Reading a nanobody interface on a MoaD/ThiS family protein

The starting design is a 120-residue nanobody (VHH) for which modelling finds no dependable position on its target, a MoaD/ThiS family protein from Desulfofustis sp. All structures and binding changes described here are computed predictions, not experimental observations.

Target sequence: MNVDVTLFPPLRENRFSKSAVTLADSATVQSLLDKLMIDREQVESIYVNGREASFDQRLHAGDRITFLPFIGGG

Starting nanobody: QVQLQESGGGLVQAGGSLRLSCAASGSISNILEVGWYRQAPGKQRELVAAIFKGGSTYYANSVKGRFTISRDNAANTVYLQMNSLKPEDTAVYYCNVKRLLSDGPIPDYWGQGTQVTVSS

The two are predicted to dock like this:
């Protein structure tokens, strides 16, 4: 199945800003992160179809996923 | 519709400071990212600084410690304080807003840009 992914810096460095990503039909948000080689600790918030989501949320074809980066305290 | 208007650009000597402003108007709800981008001649537009939903800030490595992004929610305005300016900071600076919508792709809104020129 294909999902549409939007990334922001620093997550998009050496990756992409927007792209379709092919996943197995039973994939979750965590499966997507694993494929992109993004650690969950780098992610502050997950949005699927405009709604906040969890790492365990199951994905479906045509879903729109956005990750907001965790930048860390300063 | 969201309209963005930048101001505060100009000519400044190296080591100087400028403060850019971006006033936003229109239907501004559910903001995913507010950012400052820049584009030098012959280069791709690059993100300089951003405020994400939830308040986290990002800075490009080339500007860390010199630039500060801030937001005035009551005025729907975003600022970029640029200190210790270098000639390599010369570019057109664009304000950008990305909104989070439940029923479509993430819309991008851009200002017209403001020129910053840093002389040696």
């Amino acid at each position: 199945m294909n999902v549409d992914v939007t990334l922001f810096p620093p997550l998009r460095e050496n990756r992409f800003s927007k792209s379709a990503v092919t996943l197995a039909d039973s994939a979750t948000v965590q499966s997507l992160l694993d494929k992109l080689m993004i650690d969950r600790e780098q992610v502050e918030s997950i949005y699927v179809n405009g709604r906040e989501a969890s790492f365990d949320q199951r994905l479906h074809a045509g879903d729109r996923i956005t990750f907001l980066p965790f930048i860390g305290g300063g | 519709q969201v309209q963005l208007q930048e101001s505060g650009g100009g000519l400044v000597q190296a080591g100087g400071s400028l403060r850019l402003s971006c006033a936003a108007s229109g239907s501004i709800s559910n903001i995913l990212e507010v950012g400052w981008y820049r584009q030098a001649p012959g280069k791709q537009r690059e993100l300089v600084a951003a405020i994400f939903k939830g308040g986290s800030t990002y800075y490009a490595n080339s500007v860390k410690g010199r630039f500060t992004i801030s937001r005035d929610n009551a005025a729907n305005t975003v600022y970029l304080q640029m200190n210790s300016l270098k000639p390599e900071d010369t570019a057109v600076y664009y304000c950008n807003v990305k909104r989070l919508l439940s029923d479509g792709p993430i819309p991008d809104y851009w200002g017209q840009g403001t020129q910053v020129t840093v002389s040696s």

Numbering runs sequentially along each chain and follows no antibody scheme. Each step mutates the incumbent, meaning the best design so far. Residues belong to the binder unless marked as the target's.

The first step is F52V in CDR2, where the unsettled starting model assigns F52 no partners. Does this variant show enhanced affinity over the incumbent? No, predicted affinity is diminished, and F52 stays. The variant has no reliable placement either, so contacts cannot explain the difference.

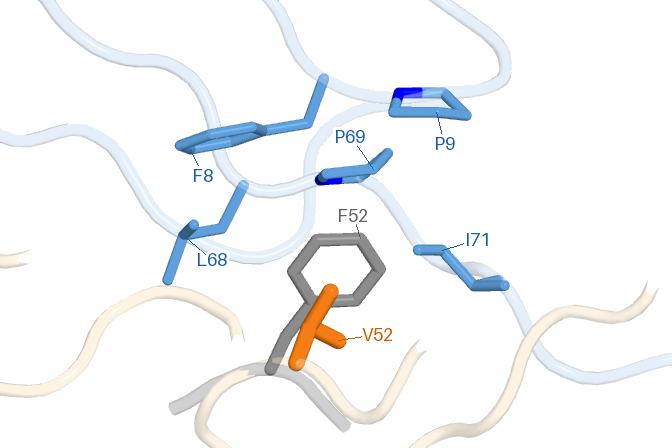
F52V is shown near target F8, P9, L68, P69 and I71, with the old side chain gray, the new one orange and target residues blue. These views use one predicted model apiece and draw its polar contacts as dashes; the text goes by what most predictions agree on, which may be fewer bonds.

K98 in CDR3 likewise has no assignable contacts. What verdict would you give K98N for binding the target? Favourable; predicted binding goes up, and the variant becomes the incumbent. The nanobody now takes a defined position, with N98 against target F8. A short, neutral side chain may fit beside that aromatic ring more easily than a long, charged one.

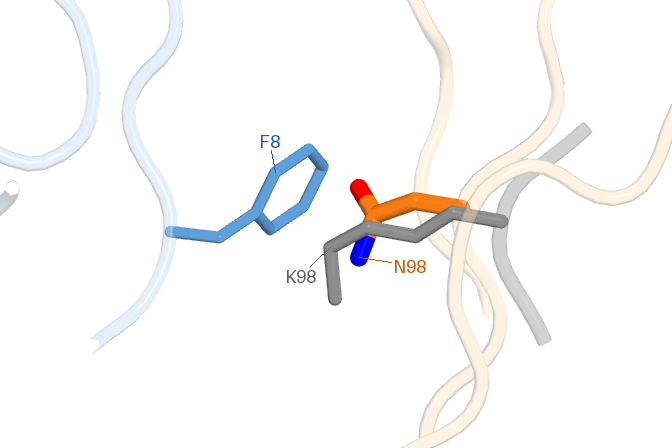
K98N is shown with target F8.

T57 in CDR2 grazes target I71, while L101 in CDR3 makes a backbone hydrogen bond to target R64. What impact does T57F/L101M have on binding strength? Computed strength decreases, and the pair is dropped. Both contacts survive, but framework Y37 loses its hydrogen bond to target R12. That suggests a shift in seating, which cannot be pinned on either mutation.

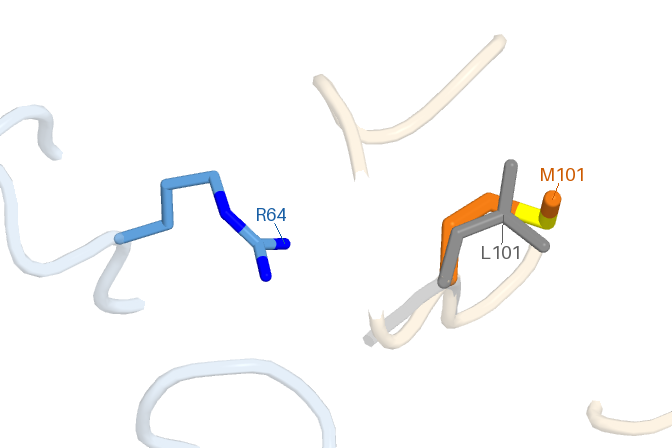
L101M is shown with target R64.

E33 in CDR1 rests against target F8, and F52 meets target F8 and P69. Does E33T/F52I enhance affinity over the incumbent? No, modelled affinity is greatly diminished, and the defined binding position disappears. Shrinking two neighbours of target F8 plausibly removes support around its ring, though their separate effects are unknown.

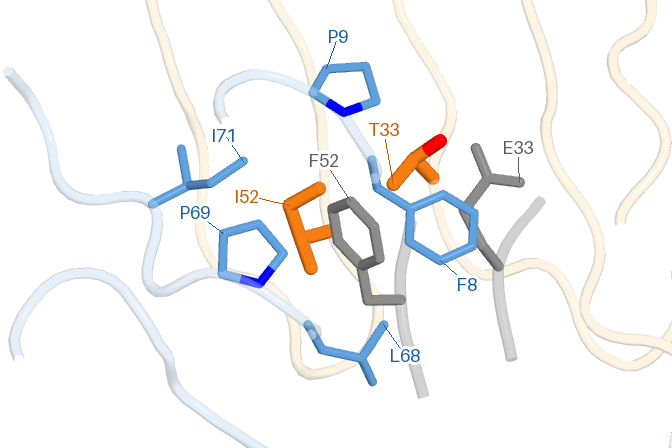
F52I and E33T appear with target F8, P9, L68, P69 and I71.

In CDR3, L100 lies against target Y47 and G50, and G104 makes a backbone hydrogen bond to target R64. How would you judge L100S/G104N? Strongly unfavourable; predicted binding falls far, and no trustworthy arrangement remains. Serine offers less nonpolar surface than leucine, while asparagine restricts the backbone more than glycine, so either could be responsible.

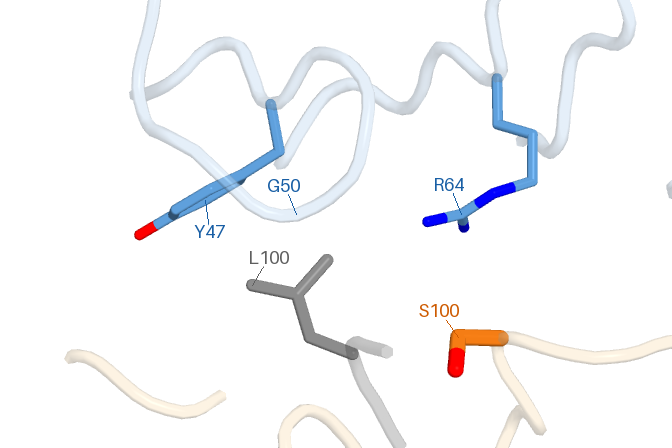
L100S is overlaid on the earlier design's pose, with target Y47, G50 and R64.

G54 in CDR2 has no consistent partner, and L101 still has its backbone bond to target R64. How does G54Y/L101Q affect binding strength? Predicted strength increases, and both mutations join K98N in the incumbent. Y54 hydrogen-bonds to target Y47 and leans on target L68, whereas Q101 only brushes target N49, G50 and R64. The tyrosine's added contacts are a plausible explanation, but this step does not separate the two mutations.

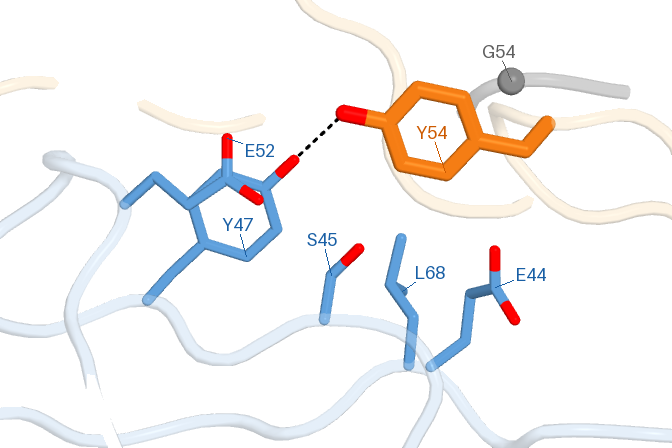
G54Y is shown with target E44, S45, Y47, E52 and L68.

E33D keeps the negative charge but shortens a side chain that contacts target F8. Is affinity enhanced? No, it is predicted to be sharply diminished, and the nanobody no longer settles in one place. Since only a methylene group is removed, reach or shape seems to matter here beyond charge alone.

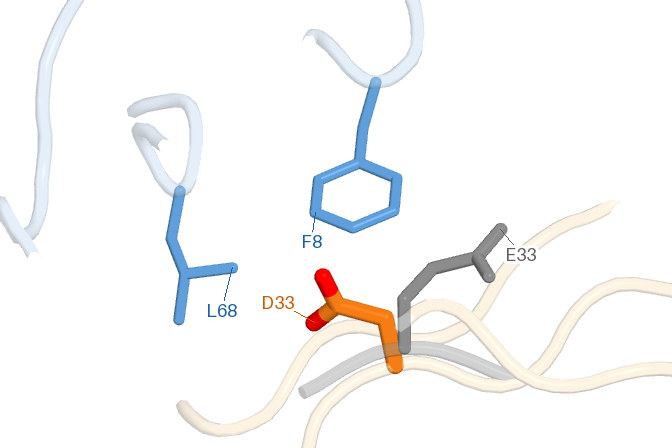
E33D is overlaid on the earlier design's pose, with target F8 and L68.

Y54 engages target Y47 and L68, while D108 in CDR3 just reaches target K18. What is your verdict on Y54L/D108P? Very unfavourable; computed binding drops steeply, leaving the placement uncertain. Leucine cannot supply tyrosine's side-chain hydrogen bond, and proline removes a charge while constraining the backbone. Either or both may contribute.

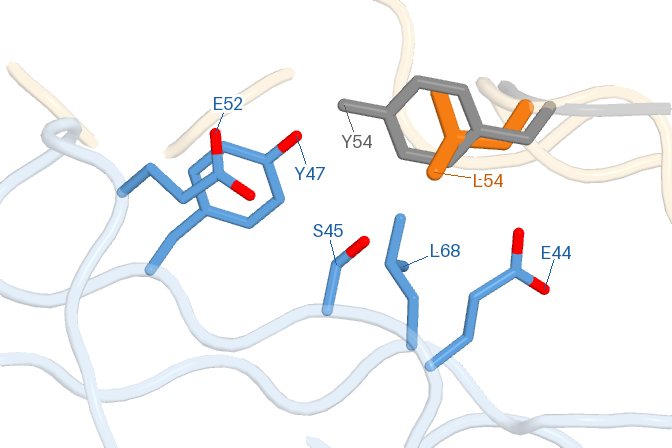
Y54L is shown with target E44, S45, Y47, E52 and L68.

N98Q lengthens the amide side chain that sits against target F8. What happens to binding strength? It decreases in the model, so N98 stays. Glutamine still meets target F8, and the contacts offer no clear cause. With asparagine favoured over both lysine and glutamine, the position may have room only for something short.

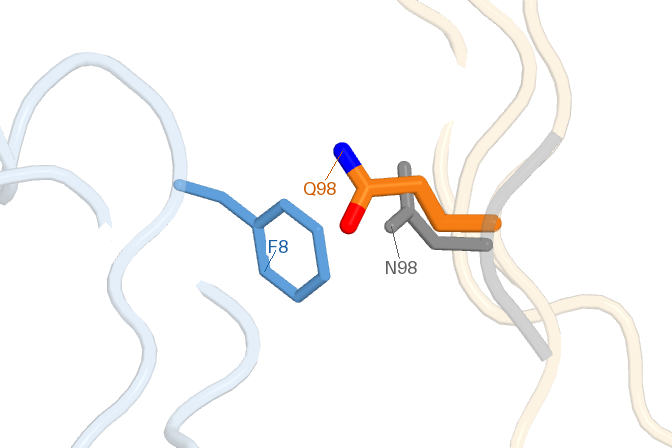
N98Q is shown with target F8.

K53 in CDR2 makes only glancing contact with target Y47 and L68. Does K53L show enhanced affinity over the incumbent? No, expected affinity is much diminished, with no convincing binding geometry. Such light contacts do not explain so large a loss. Lysine may help by keeping this part of the loop compatible with water.

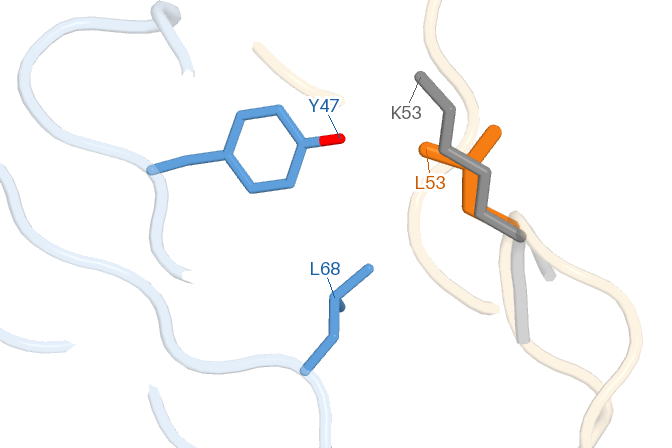
K53L is shown with target Y47 and L68.

G104R places a long, positive side chain where glycine makes a backbone bond to target R64. What verdict does it earn? Strongly unfavourable; predicted binding goes far down, and the complex loses its defined arrangement. Repulsion from the target arginine is possible, but lost backbone freedom would also fit the earlier result involving neutral asparagine.

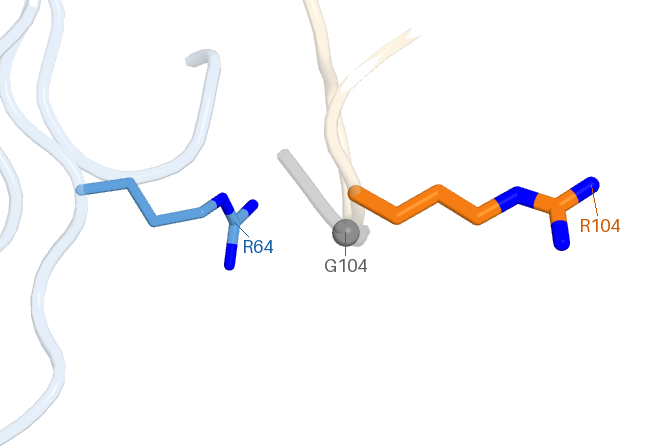
G104R is shown with target R64.

Next door, D103 lightly touches target R64. What is the impact of D103L? Modelled binding strength decreases, and aspartate is retained. Leucine keeps the same marginal contact but has no negative charge, so it probably forfeits an attraction to arginine that can act without close packing.

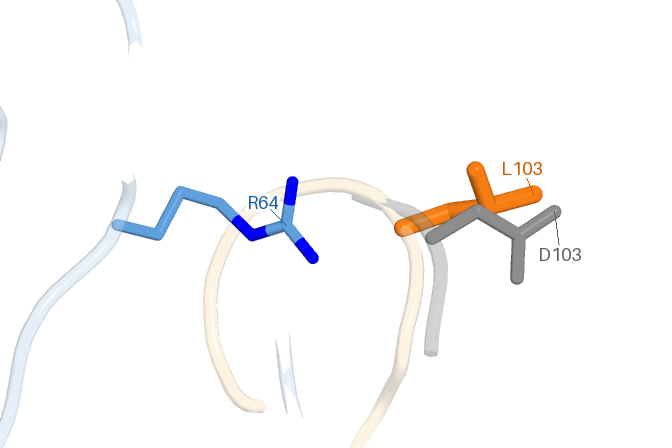
D103L is shown with target R64.

L32 in CDR1 nestles among target F8, Y47 and L68, and S102 in CDR3 makes a backbone hydrogen bond to target R64. Does L32W/S102Y improve affinity? No, computed affinity is greatly diminished, and no reliable docking emerges. Tryptophan may overfill the space that leucine occupies, although the added bulk at 102 could also disturb the fit.

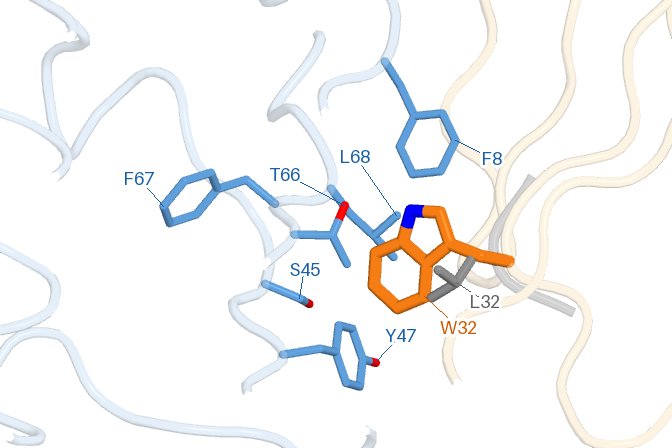
L32W is overlaid on the earlier design's pose, with target F8, S45, Y47, T66, F67 and L68.

Y54E puts an acid in place of the tyrosine that bonds to target Y47 and rests on target L68. How would you rate it? Very unfavourable; predicted binding falls steeply, and the binding position becomes unresolved. Nearby target E44 might repel glutamate, but loss of the phenol ring is the explanation that also fits the leucine variant.

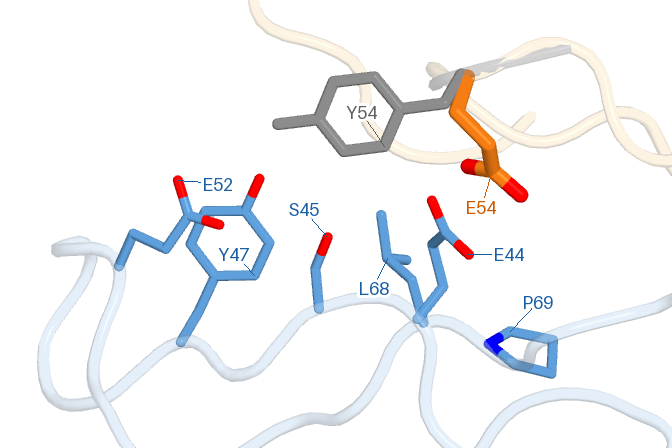
Y54E is overlaid on the earlier design's pose, with target E44, S45, Y47, E52, L68 and P69.

S56 in CDR2 sits against target I71, and P105 in CDR3 skims target R64. How does S56A/P105G change binding strength? Predicted strength increases greatly, and both mutations enter the incumbent. A56 and G105 keep those same contacts, but D103 gains a salt bridge with target R64 as S102 and G104 give up their backbone bonds to it. Glycine may let the loop rearrange for charge pairing, and alanine may better suit the nonpolar isoleucine. Neither mutation is tested alone.

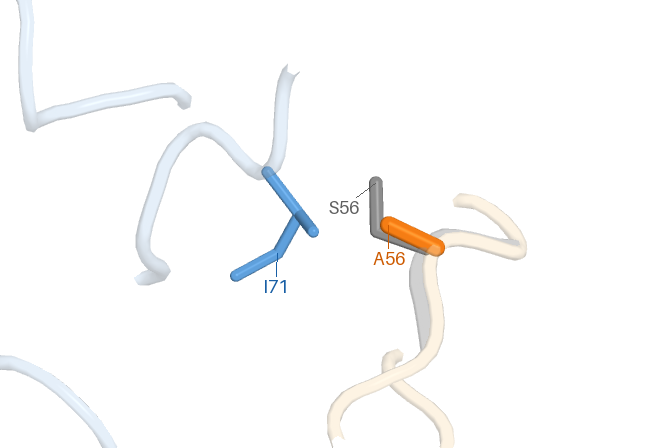
S56A is shown with target I71.

In this incumbent, G104 only grazes target N49, G50 and R64. What verdict would you give G104D? Strongly unfavourable; modelled binding goes far down. D104 finds no lasting partner, and the salt bridge from D103 to target R64 is lost. Variants with positive, negative and neutral replacements all fare badly, the neutral one alongside L100S, suggesting that the loop needs glycine's small size or flexibility.

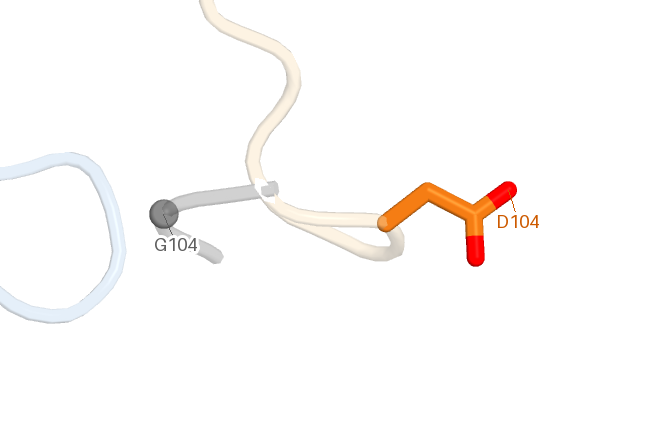
G104D is shown with the old binder laid onto the new pose and no target residue close enough to draw.

I106 in CDR3 contacts target T6 and T66 and makes a backbone hydrogen bond to target K18. What impact does I106S have? Predicted binding strength is about the same, so the incumbent stands. S106 keeps the backbone bond and hydrogen-bonds to target T6, while L32 picks up target T66 and D108 forms a salt bridge with target K18. These gains may offset the lost isoleucine packing.

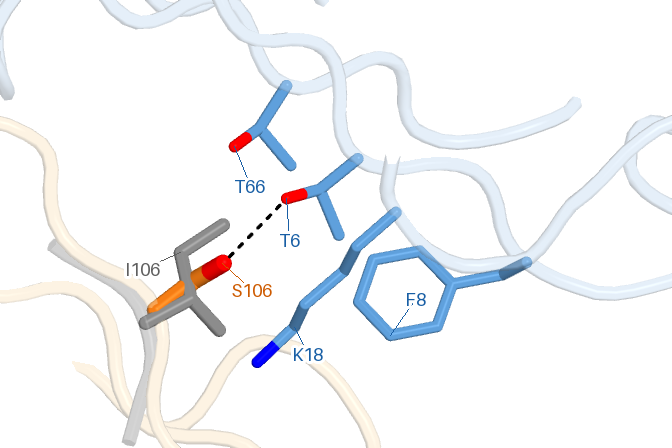
I106S is shown with target T6, F8, K18 and T66.

E33 lies against target F8, and K53 brushes target Y47 and L68. Does E33R/K53I show enhanced affinity over the incumbent? No, predicted affinity is much diminished. R33 still meets target F8, I53 grazes target L68, and F52 gains contact with that leucine. However, L32 leaves target F8 and Y37 loses its bond to target R12. The interface appears to shift, and earlier single mutations show that both positions are sensitive.

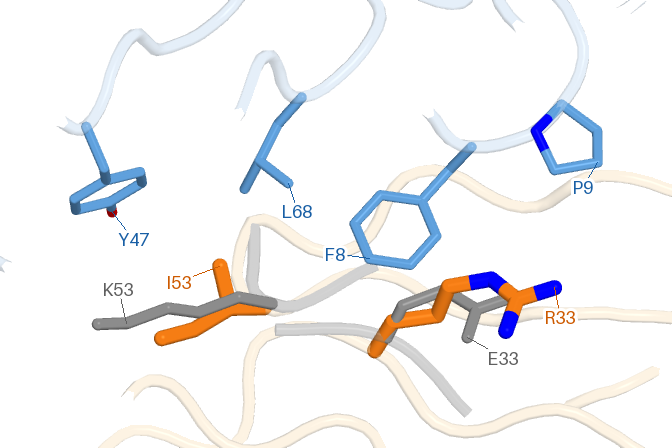
E33R and K53I appear with target F8, P9, Y47 and L68.

The best design overall is G54Y/S56A/K98N/L101Q/P105G. It has a confidently modelled interface and is predicted to bind far better than the start.

Final nanobody: QVQLQESGGGLVQAGGSLRLSCAASGSISNILEVGWYRQAPGKQRELVAAIFKYGATYYANSVKGRFTISRDNAANTVYLQMNSLKPEDTAVYYCNVNRLQSDGGIPDYWGQGTQVTVSS

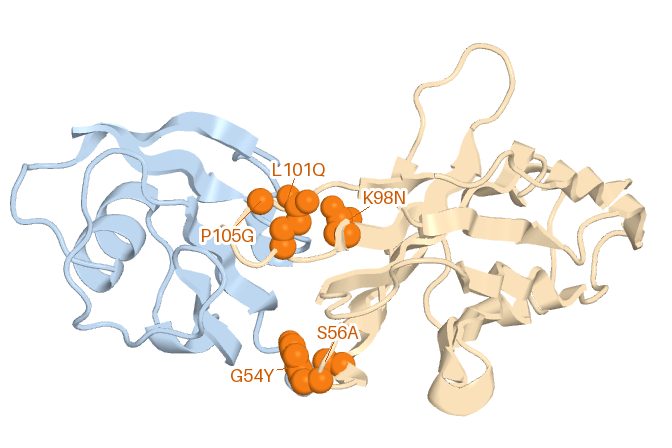
The whole final complex is shown with the target pale blue, the binder pale orange and side chains that differ from the start as orange spheres.

The predictions favour a binder that surrounds the target's loop residue F8 with closely sized side chains: leucine at 32, glutamate at 33, phenylalanine at 52 and a short amide at 98. On the target's strands, L32 also covers target Y47 and L68, while nonpolar L100 meets target Y47 and the nearby loop residue G50. Tyrosine is favoured at 54, where in the final model it rests on target E44 and L68 and hydrogen-bonds to the backbone of target P69.

Around this centre, small A56 meets target I71, and Y58 lies across target P9, P10 and I71 while bonding to target E13. Framework Y37 bonds to target R12, and framework L47 touches target P9, although positions 37, 47 and 58 are never varied. In CDR3, the predictions favour an acid at 103 paired with target R64, followed by glycines at 104 and, with less certainty, 105. Position 106 accepts either isoleucine packing or a serine hydrogen bond.

The changes to avoid, by these predictions, are shortening 33 or 52, lengthening 98, making 53 or 103 nonpolar, removing the ring at 54 and adding a side chain at 104. Extra bulk at 32 and a small polar residue at 100 also look risky, though that evidence comes only from paired mutations.